# Replacements in a minibinder directed at a Paenibacillus YopX family protein

The target was a YopX family protein from Paenibacillus, possibly a single domain of it: MGREIKFRAWDKSFKRMFVPSQIDYELGGELEDSKKENVHVWRKPFDGENANWSSSGHYIHGKDVELMQYTGLKDKNGREIYEGDIVLEDYFSNVNPNDHSDDEYIDDTPRKFIICYDSNQGRYKAVPPETYRINAGNGGWTGYDVRGYKAEVIGNIYENPELIEV

The starting design was an 83-residue minibinder: MSDLEIIVEGDTITLKVPLNEEYYLRGIIRPHGDGYKAEISEVPAKGKIKRTSSYLFFKKKDLSNAIKYFEELAEAKREELKE

Backbone model:
Amino acid sequence: MGREIKFRAWDKSFKRMFVPSQIDYELGGELEDSKKENVHVWRKPFDGENANWSSSGHYIHGKDVELMQYTGLKDKNGREIYEGDIVLEDYFSNVNPNDHSDDEYIDDTPRKFIICYDSNQGRYKAVPPETYRINAGNGGWTGYDVRGYKAEVIGNIYENPELIEV
Amino acid sequence: MSDLEIIVEGDTITLKVPLNEEYYLRGIIRPHGDGYKAEISEVPAKGKIKRTSSYLFFKKKDLSNAIKYFEELAEAKREELKE
């Protein structure tokens, strides 16, 4: 097994990224809330929070964080690619899986994509910003294969929302 | 400043701050080990079960810092609710 299973998390209240030191699942939650947020994460204090709290810790309900999984892929610089990352690709091959044309061209204009998990196909996709802004609705994403060898992570949707504005 | 309400009953300290007309932030601080545990929840003004709980663990010497953290969290959640 060569792929690491790990996460990063976005604290929605304080608007900061962190790496959870622990992710806890609760089994058999209440019916009203049982399908959602039966997860807690352990967060160490941020710099600037009261760091003088000895042995203090924050055990945060999953509703208050956004978890992002490591895709198992690295970009062209060896940086790990996570769900929610914004990548810049140096070139684009116009291969559309719904296009039965044999035509393929290389566009060397750099292009941005958001890394999303497509639950309909069970895989990560590189989603163009305009497609990303249109919610898939059925837990699916339309996009391209993630090709780490030609991608560069330039930010993510939480810390750098300006990168995907039109 | 915040509308912080502090209620002390026995060894339990309850913090309340209104977030808006529909919700308030509640912190329940009780002894835990050699320190305290705060359970922090967004509670509807109309009596329904709590929907969210987070926990904060701290030493007794850090009680004032924990209350300050609670106030900061309440302000952050107020900003979230304005959208």

The site examined on the target included a strand running from Ser56 to His61, the aromatic loop residues Phe14 and Trp53, and charged residues such as Lys63 and Asp64. All structures and binding changes described here were predicted by a computational model, and none was observed experimentally.

Each mutant was made from the current lead and compared with it. The first lead was the starting design, which could not be placed reliably on the target and so had no assignable contacts.

## The binder's helix and fifth strand

The first mutant changed lysine 77 to arginine in the binder's helix. The resulting binder was predicted to hold the target more loosely than the current lead. Arginine preserved the positive charge, but the binding position remained uncertain and offered no structural explanation.

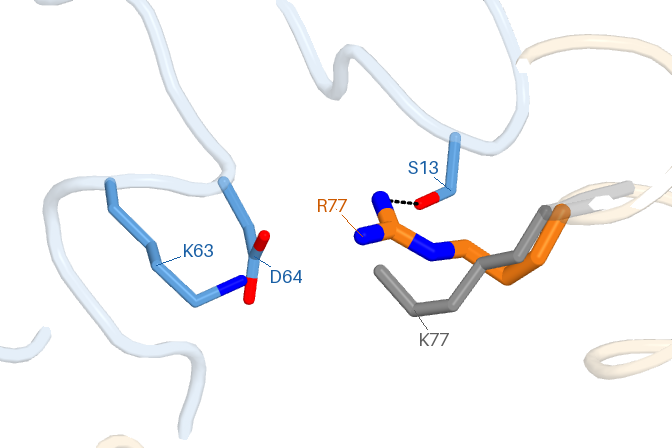
Lysine 77 to arginine is shown with target Ser13, Lys63 and Asp64, with the old side chain in gray, the new one in orange and target residues in blue. The close-ups each come from a single predicted structure, whose polar contacts are dashed; the description keeps to bonds found in a majority of the models.

The next mutant combined phenylalanine 58 to serine, in the fifth strand, with arginine 51 to histidine and lysine 59 to arginine in the flanking loops. The model indicated impaired binding. No dependable complex emerged, and the effects of the replacements could not be separated.

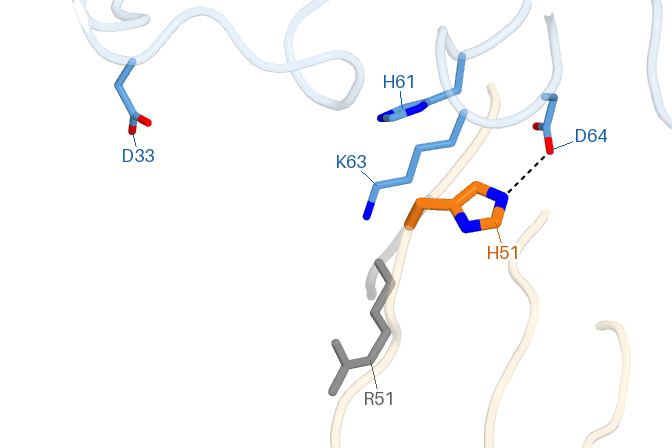
Arginine 51 to histidine is shown with target Asp33, His61, Lys63 and Asp64.

Lysine 77 to tyrosine exchanged a flexible, charged side chain on the helix for an aromatic one. Carrying it, the binder formed a weaker modelled interaction than the current lead. Its placement stayed unresolved, as it had with arginine at this position.

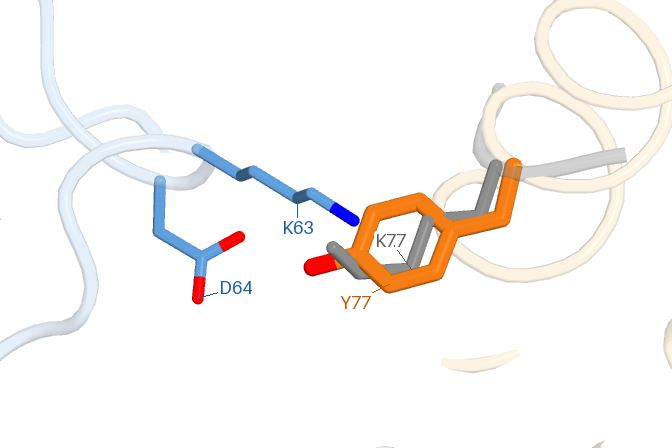
Lysine 77 to tyrosine is shown with target Lys63 and Asp64, with the old binder overlaid on the new pose.

Aspartate 62 to methionine, in a binder loop, accompanied asparagine 65 to tyrosine and leucine 73 to proline in the helix. This mutant was expected to bind less tightly than the current lead. It had no settled position on the target. Proline may have disturbed the helix, although its effect was not isolated.

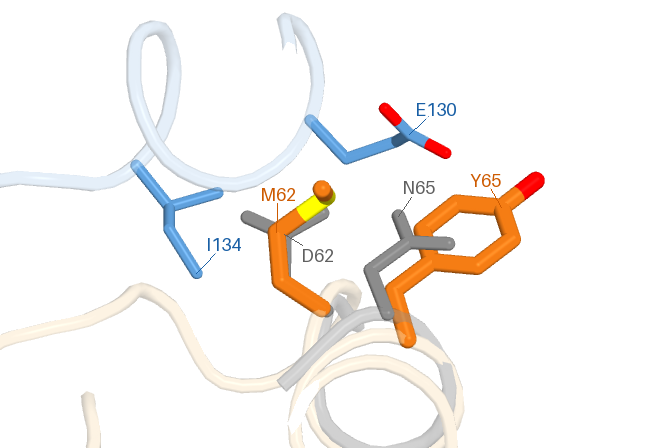
Asparagine 65 to tyrosine and aspartate 62 to methionine are shown with target Glu130 and Ile134, with the old binder overlaid on the new pose.

Leucine 56 to glutamine, in the fifth strand, was combined with tyrosine 69 to isoleucine and lysine 77 to asparagine in the helix. The binding prediction was a loss. The complex was again too uncertain to suggest a cause.

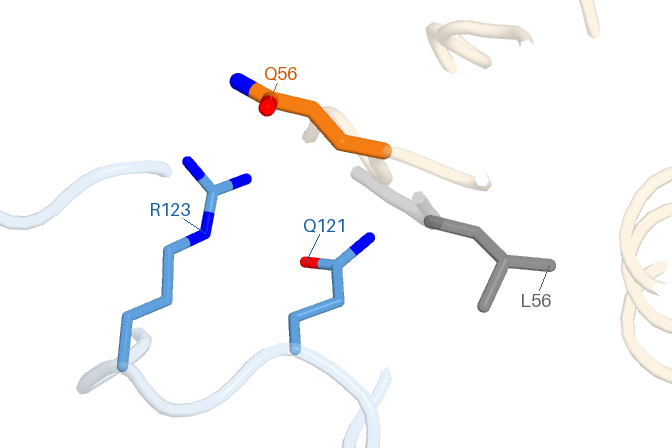
Leucine 56 to glutamine is shown with target Gln121 and Arg123, with the old binder overlaid on the new pose.

Alanine 76 to glutamate added bulk and negative charge to the binder's helix. When binding was computed, the result was a loss relative to the current lead. There were no trustworthy contacts from which to infer why.

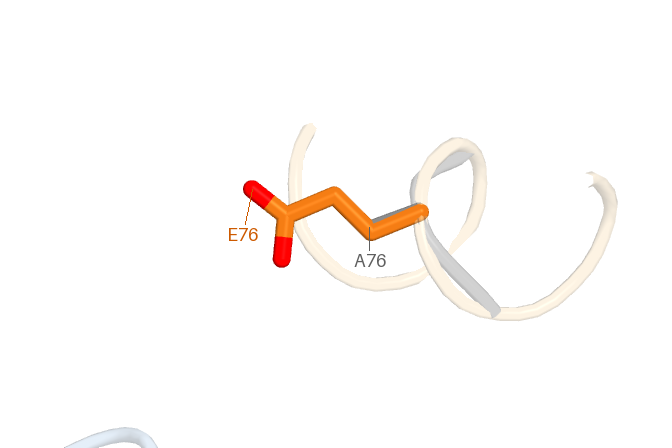
Alanine 76 to glutamate is shown with the old binder overlaid on the new pose and no target residue near enough to draw.

Phenylalanine 57 to tyrosine, in the fifth strand, was evaluated with asparagine 65 to lysine and lysine 77 to glycine in the helix. The product was a looser predicted binder than the current lead. Glycine tends to destabilize helices and may have contributed, but the mutant had no defined interface to inspect.

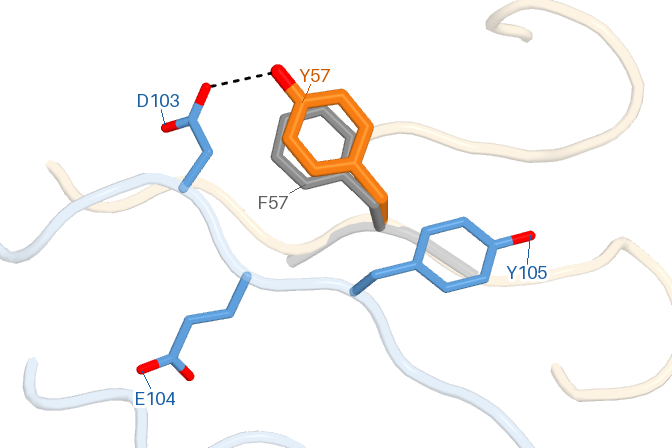
Phenylalanine 57 to tyrosine is shown with target Asp103, Glu104 and Tyr105, with the old binder overlaid on the new pose.

## The entry to the fifth strand

Isoleucine 49 to alanine shortened a hydrophobic side chain in the loop preceding the binder's fifth strand. The model indicated greatly improved binding, and this mutant became the current lead. The binder now had a defined position, with its fifth strand alongside the target's strand and its helix against target Phe14 and Trp53. Ala49 itself made no persistent contact with the target, so the benefit was presumably indirect. The smaller residue may have let the loop or strand adopt a more suitable shape.

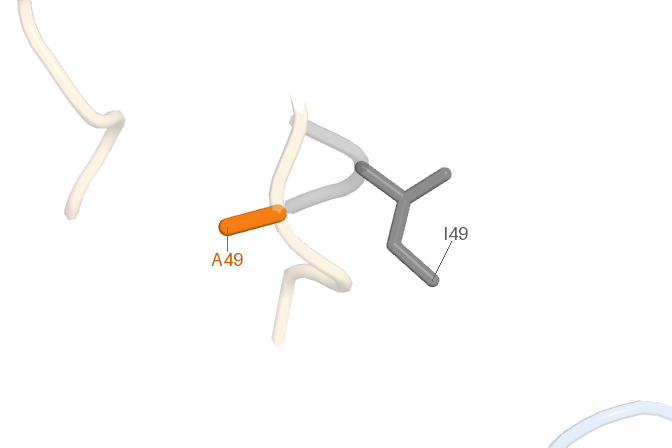
Isoleucine 49 to alanine is shown with the old binder overlaid on the new pose and no target residue near enough to draw.

Serine 53 to threonine added a methyl group to a fifth-strand residue whose backbone hydrogen-bonded to target His40. With this replacement, the predicted interaction was far weaker than that of the current lead. Thr53 instead paired its backbone with that of target His61 and rested against target Asp64, while binder Tyr69 lost its contact with target Trp53. The change of partners suggested that the strand had shifted in this sequence context.

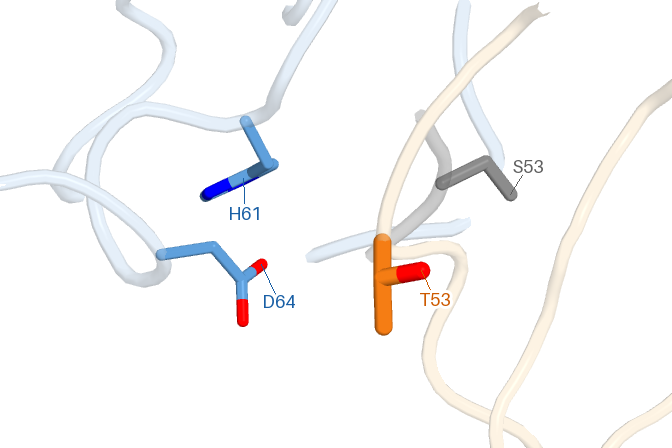
Serine 53 to threonine is shown with target His61 and Asp64.

## The helical face

Glutamate 80 to leucine replaced a helix residue that hydrogen-bonded to target Ser13. Taken alone, this replacement was expected to leave binding about as tight as in the current lead, and it was not retained. Leu80 only grazed target Lys12 and Lys15, while binder Tyr55 and Phe57 gained packing against target His40 and Tyr59, respectively. These gains may have offset the lost hydrogen bond.

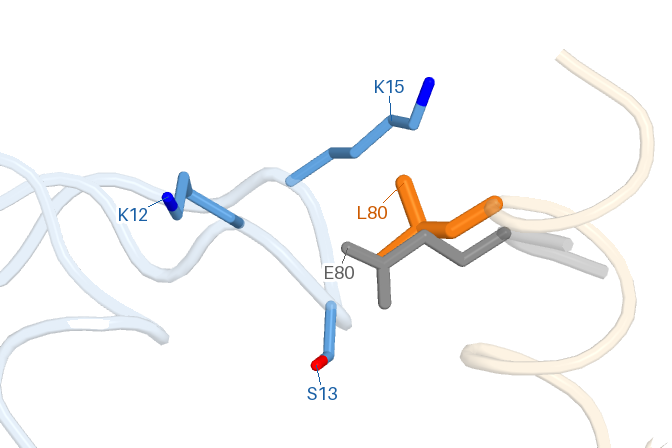
Glutamate 80 to leucine is shown with target Lys12, Ser13 and Lys15.

Lysine 59 to threonine, in a loop, was joined by tyrosine 69 to tryptophan and lysine 77 to tyrosine in the helix. Lys59 had touched target Ser55, and Tyr69 had nestled among target Phe14, Trp53 and His58, hydrogen-bonding to the histidine. Lys77 had formed a hydrogen bond to target Ser13 and a salt bridge to Asp64, near the like charge of target Lys63. The binding prediction was a large loss. The mutant no longer docked reliably. Crowding by tryptophan and removal of the salt bridge were both plausible causes.

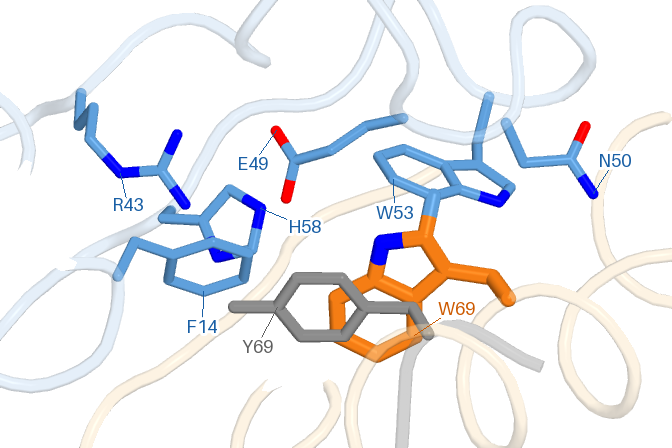
Tyrosine 69 to tryptophan is shown with target residues including Phe14, Arg43, Trp53 and His58.

Another mutant carried phenylalanine 58 to tyrosine, lysine 59 to arginine and leucine 73 to tyrosine. The original strand, loop and helix residues had lain against target Trp53, Ser55 and Phe14, respectively. Computed binding showed a large loss relative to the current lead, and the binder's placement became uncertain. Tyrosine may have been too bulky for the space leucine filled beside Phe14, though the other replacements could also have been responsible.

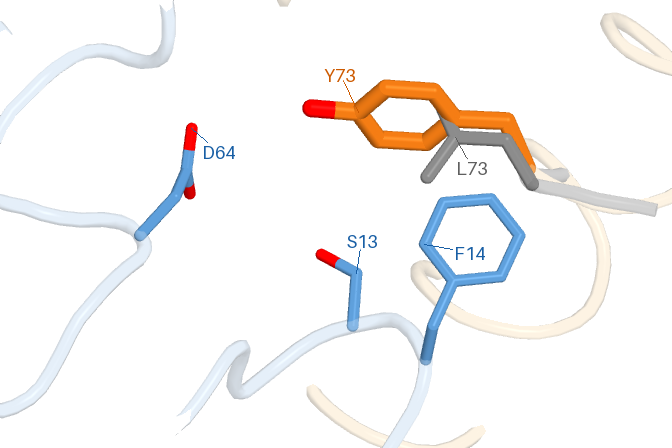
Leucine 73 to tyrosine is shown with target Ser13, Phe14 and Asp64.

Tyrosine 69 to glutamine was evaluated singly, at the helix position that contacted target Phe14, Trp53 and His58. The resulting binder was predicted to be far looser than the current lead and had no well-defined binding position. Glutamine can form hydrogen bonds but lacks a broad, flat ring, which suggested that this aromatic patch of the target depended on the packing tyrosine supplied.

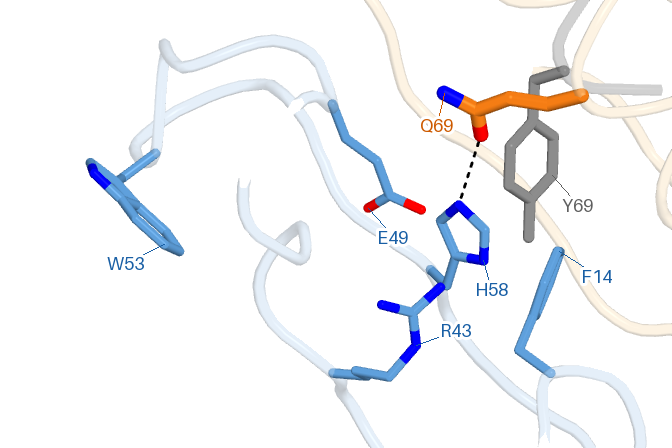
Tyrosine 69 to glutamine is shown with target residues including Phe14, Arg43, Trp53 and His58.

## The strand pairing and the adjoining helix

Threonine 14 to arginine, in the second strand, was combined with serine 54 to asparagine and leucine 56 to serine in the fifth. Thr14 had no lasting target contact, Ser54 hydrogen-bonded to the backbone of target His61, and Leu56 lay against target Trp53 and His58. The model indicated improved binding, and all three replacements passed into the current lead.

Asn54 kept the bond to His61, packed against target Ile60 and added a hydrogen bond to target Asp64. Binder Ser56 both touched and hydrogen-bonded to target His58. Binder Tyr69 gained a hydrogen bond to target Arg43 but lost its packing against Trp53, and Arg14 made no consistent contact. The longer amide at position 54 and the small hydroxyl at 56 probably suited the polar groups along the target's strand, although no replacement was tested separately.

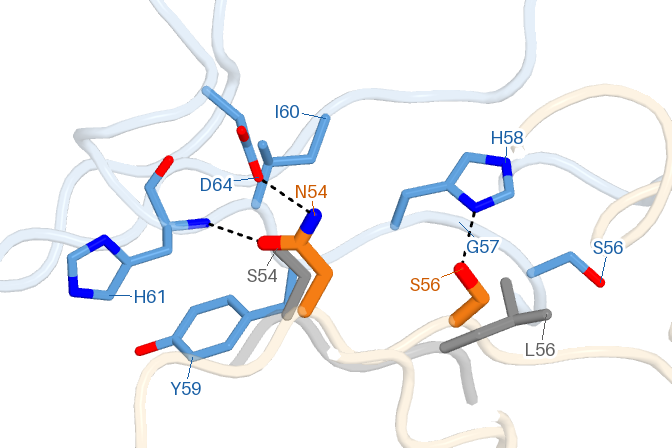
Serine 54 to asparagine and leucine 56 to serine are shown with target Ser56 through His61 and Asp64.

Lysine 59 to serine and aspartate 62 to serine, both at loop positions, accompanied alanine 76 to tyrosine in the helix. Lys59 had only brushed target Ser55 and Ser56, Asp62 had no regular target partner, and Ala76 had sat against target Ser13 and Phe14. Carrying these replacements, the binder formed a far weaker modelled interaction than the current lead and could not be positioned with confidence. A large ring may not have fitted where alanine approached the target loop, but effects of the serines could not be excluded.

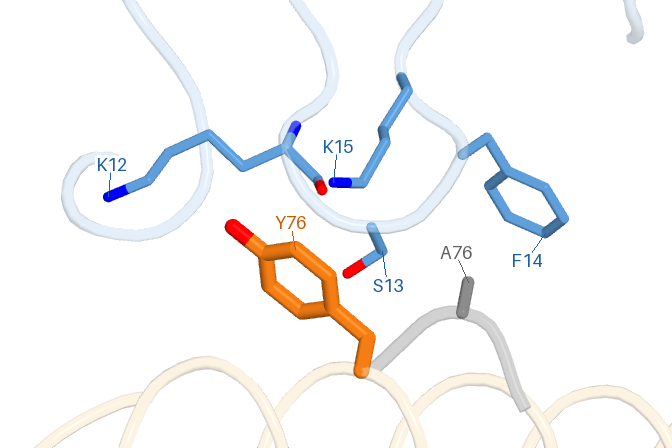
Alanine 76 to tyrosine is shown with target Lys12, Ser13, Phe14 and Lys15.

Tyrosine 55 to isoleucine, in the fifth strand, was combined with tyrosine 69 to glutamate and lysine 77 to threonine in the helix. Tyr55 had engaged target Tyr59 through backbone pairing and packing. Tyr69 had contacted target Phe14, His58 and Arg43, and Lys77 had bonded to target Ser13 and Asp64. This mutant was expected to bind far less tightly than the current lead, and it yielded no reliable complex. The result agreed with the earlier evidence for tyrosine at position 69, though losing the Tyr55 ring or the salt bridge may also have mattered.

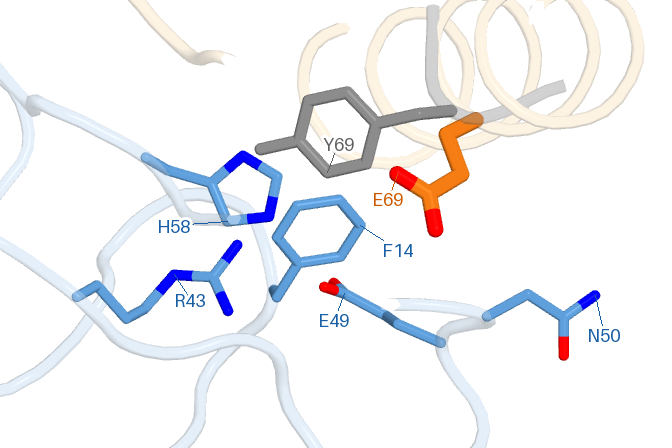
Tyrosine 69 to glutamate is shown with target residues including Phe14, Arg43 and His58, with the mutant overlaid on the earlier design's pose.

Histidine 32 to tyrosine, in a loop, was introduced with serine 53 to threonine and glutamate 80 to leucine. His32 had no stable target contact, the Ser53 backbone bonded to target His40, and Glu80 touched target Lys12 and hydrogen-bonded to Ser13. Computed binding showed a gain over the current lead, and the mutant was adopted.

Thr53 kept the backbone bond to His40 this time, Leu80 rested against Lys12, and Tyr32 found no steady target partner. Binder Tyr55, Phe57 and Lys68 gained packing against target His40, Tyr59 and Trp53, respectively, while Lys77 lost its bond to target Ser13. The broader packing may have explained the gain. In an earlier lead, Thr53 alone had been strongly unfavorable and Leu80 alone neutral, so the outcome appeared to depend on the surrounding sequence and could not be credited to one replacement.

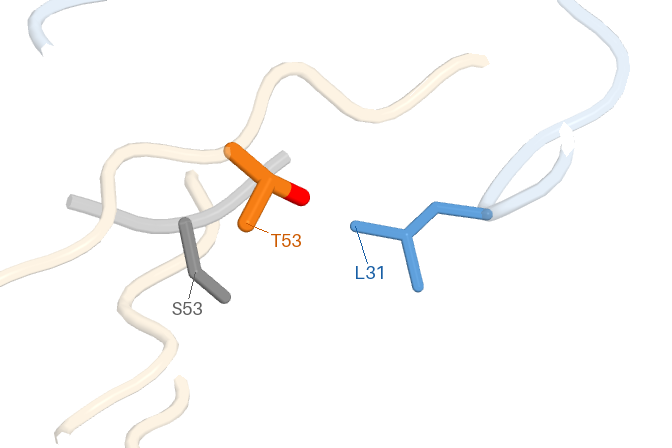
Serine 53 to threonine is shown with target Leu31.

## The assembled interface

The best design carried Arg14, Tyr32, Ala49, Thr53, Asn54, Ser56 and Leu80. Its interface was modelled with confidence, and it was predicted to bind far better than the starting design.

Its sequence was: MSDLEIIVEGDTIRLKVPLNEEYYLRGIIRPYGDGYKAEISEVPAKGKAKRTTNYSFFKKKDLSNAIKYFEELAEAKRELLKE

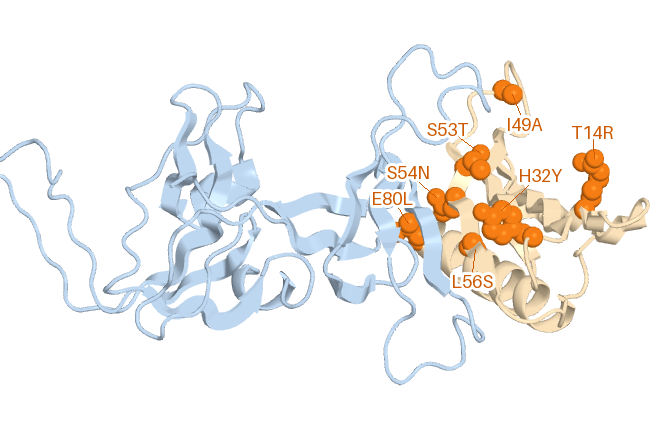
The whole final complex is shown with the target in pale blue, the binder in pale orange and side chains that differ from the start as orange spheres.

The predictions favored a binder that paired a strand with the target's Ser56 to His61 segment. On that binder strand, aromatic Tyr55 and Phe57 combined backbone hydrogen bonds with packing around target Tyr59, while polar Asn54 and Ser56 met target His61, Asp64 and His58. In the preceding loop, alanine was strongly preferred to isoleucine at position 49.

On the helix, the clearest preference was for tyrosine at 69, which in the final model packed against target Phe14, Trp53 and His58 and hydrogen-bonded to Arg43 and His58. Aliphatic Leu73 and small Ala76 covered target Phe14, and positive Lys77 paired with target Asp64, although these were not varied singly in a docked lead. Binder Glu42, Arg51 and Glu83 added salt bridges to target Lys63, Glu32 and Lys15, respectively.

The predictions argued against replacing Tyr69 and, less directly, against bulky rings at 73 or 76 or removal of Lys77. Threonine at 53 was favored only in combination with other replacements, where the strand kept its bond to target His40.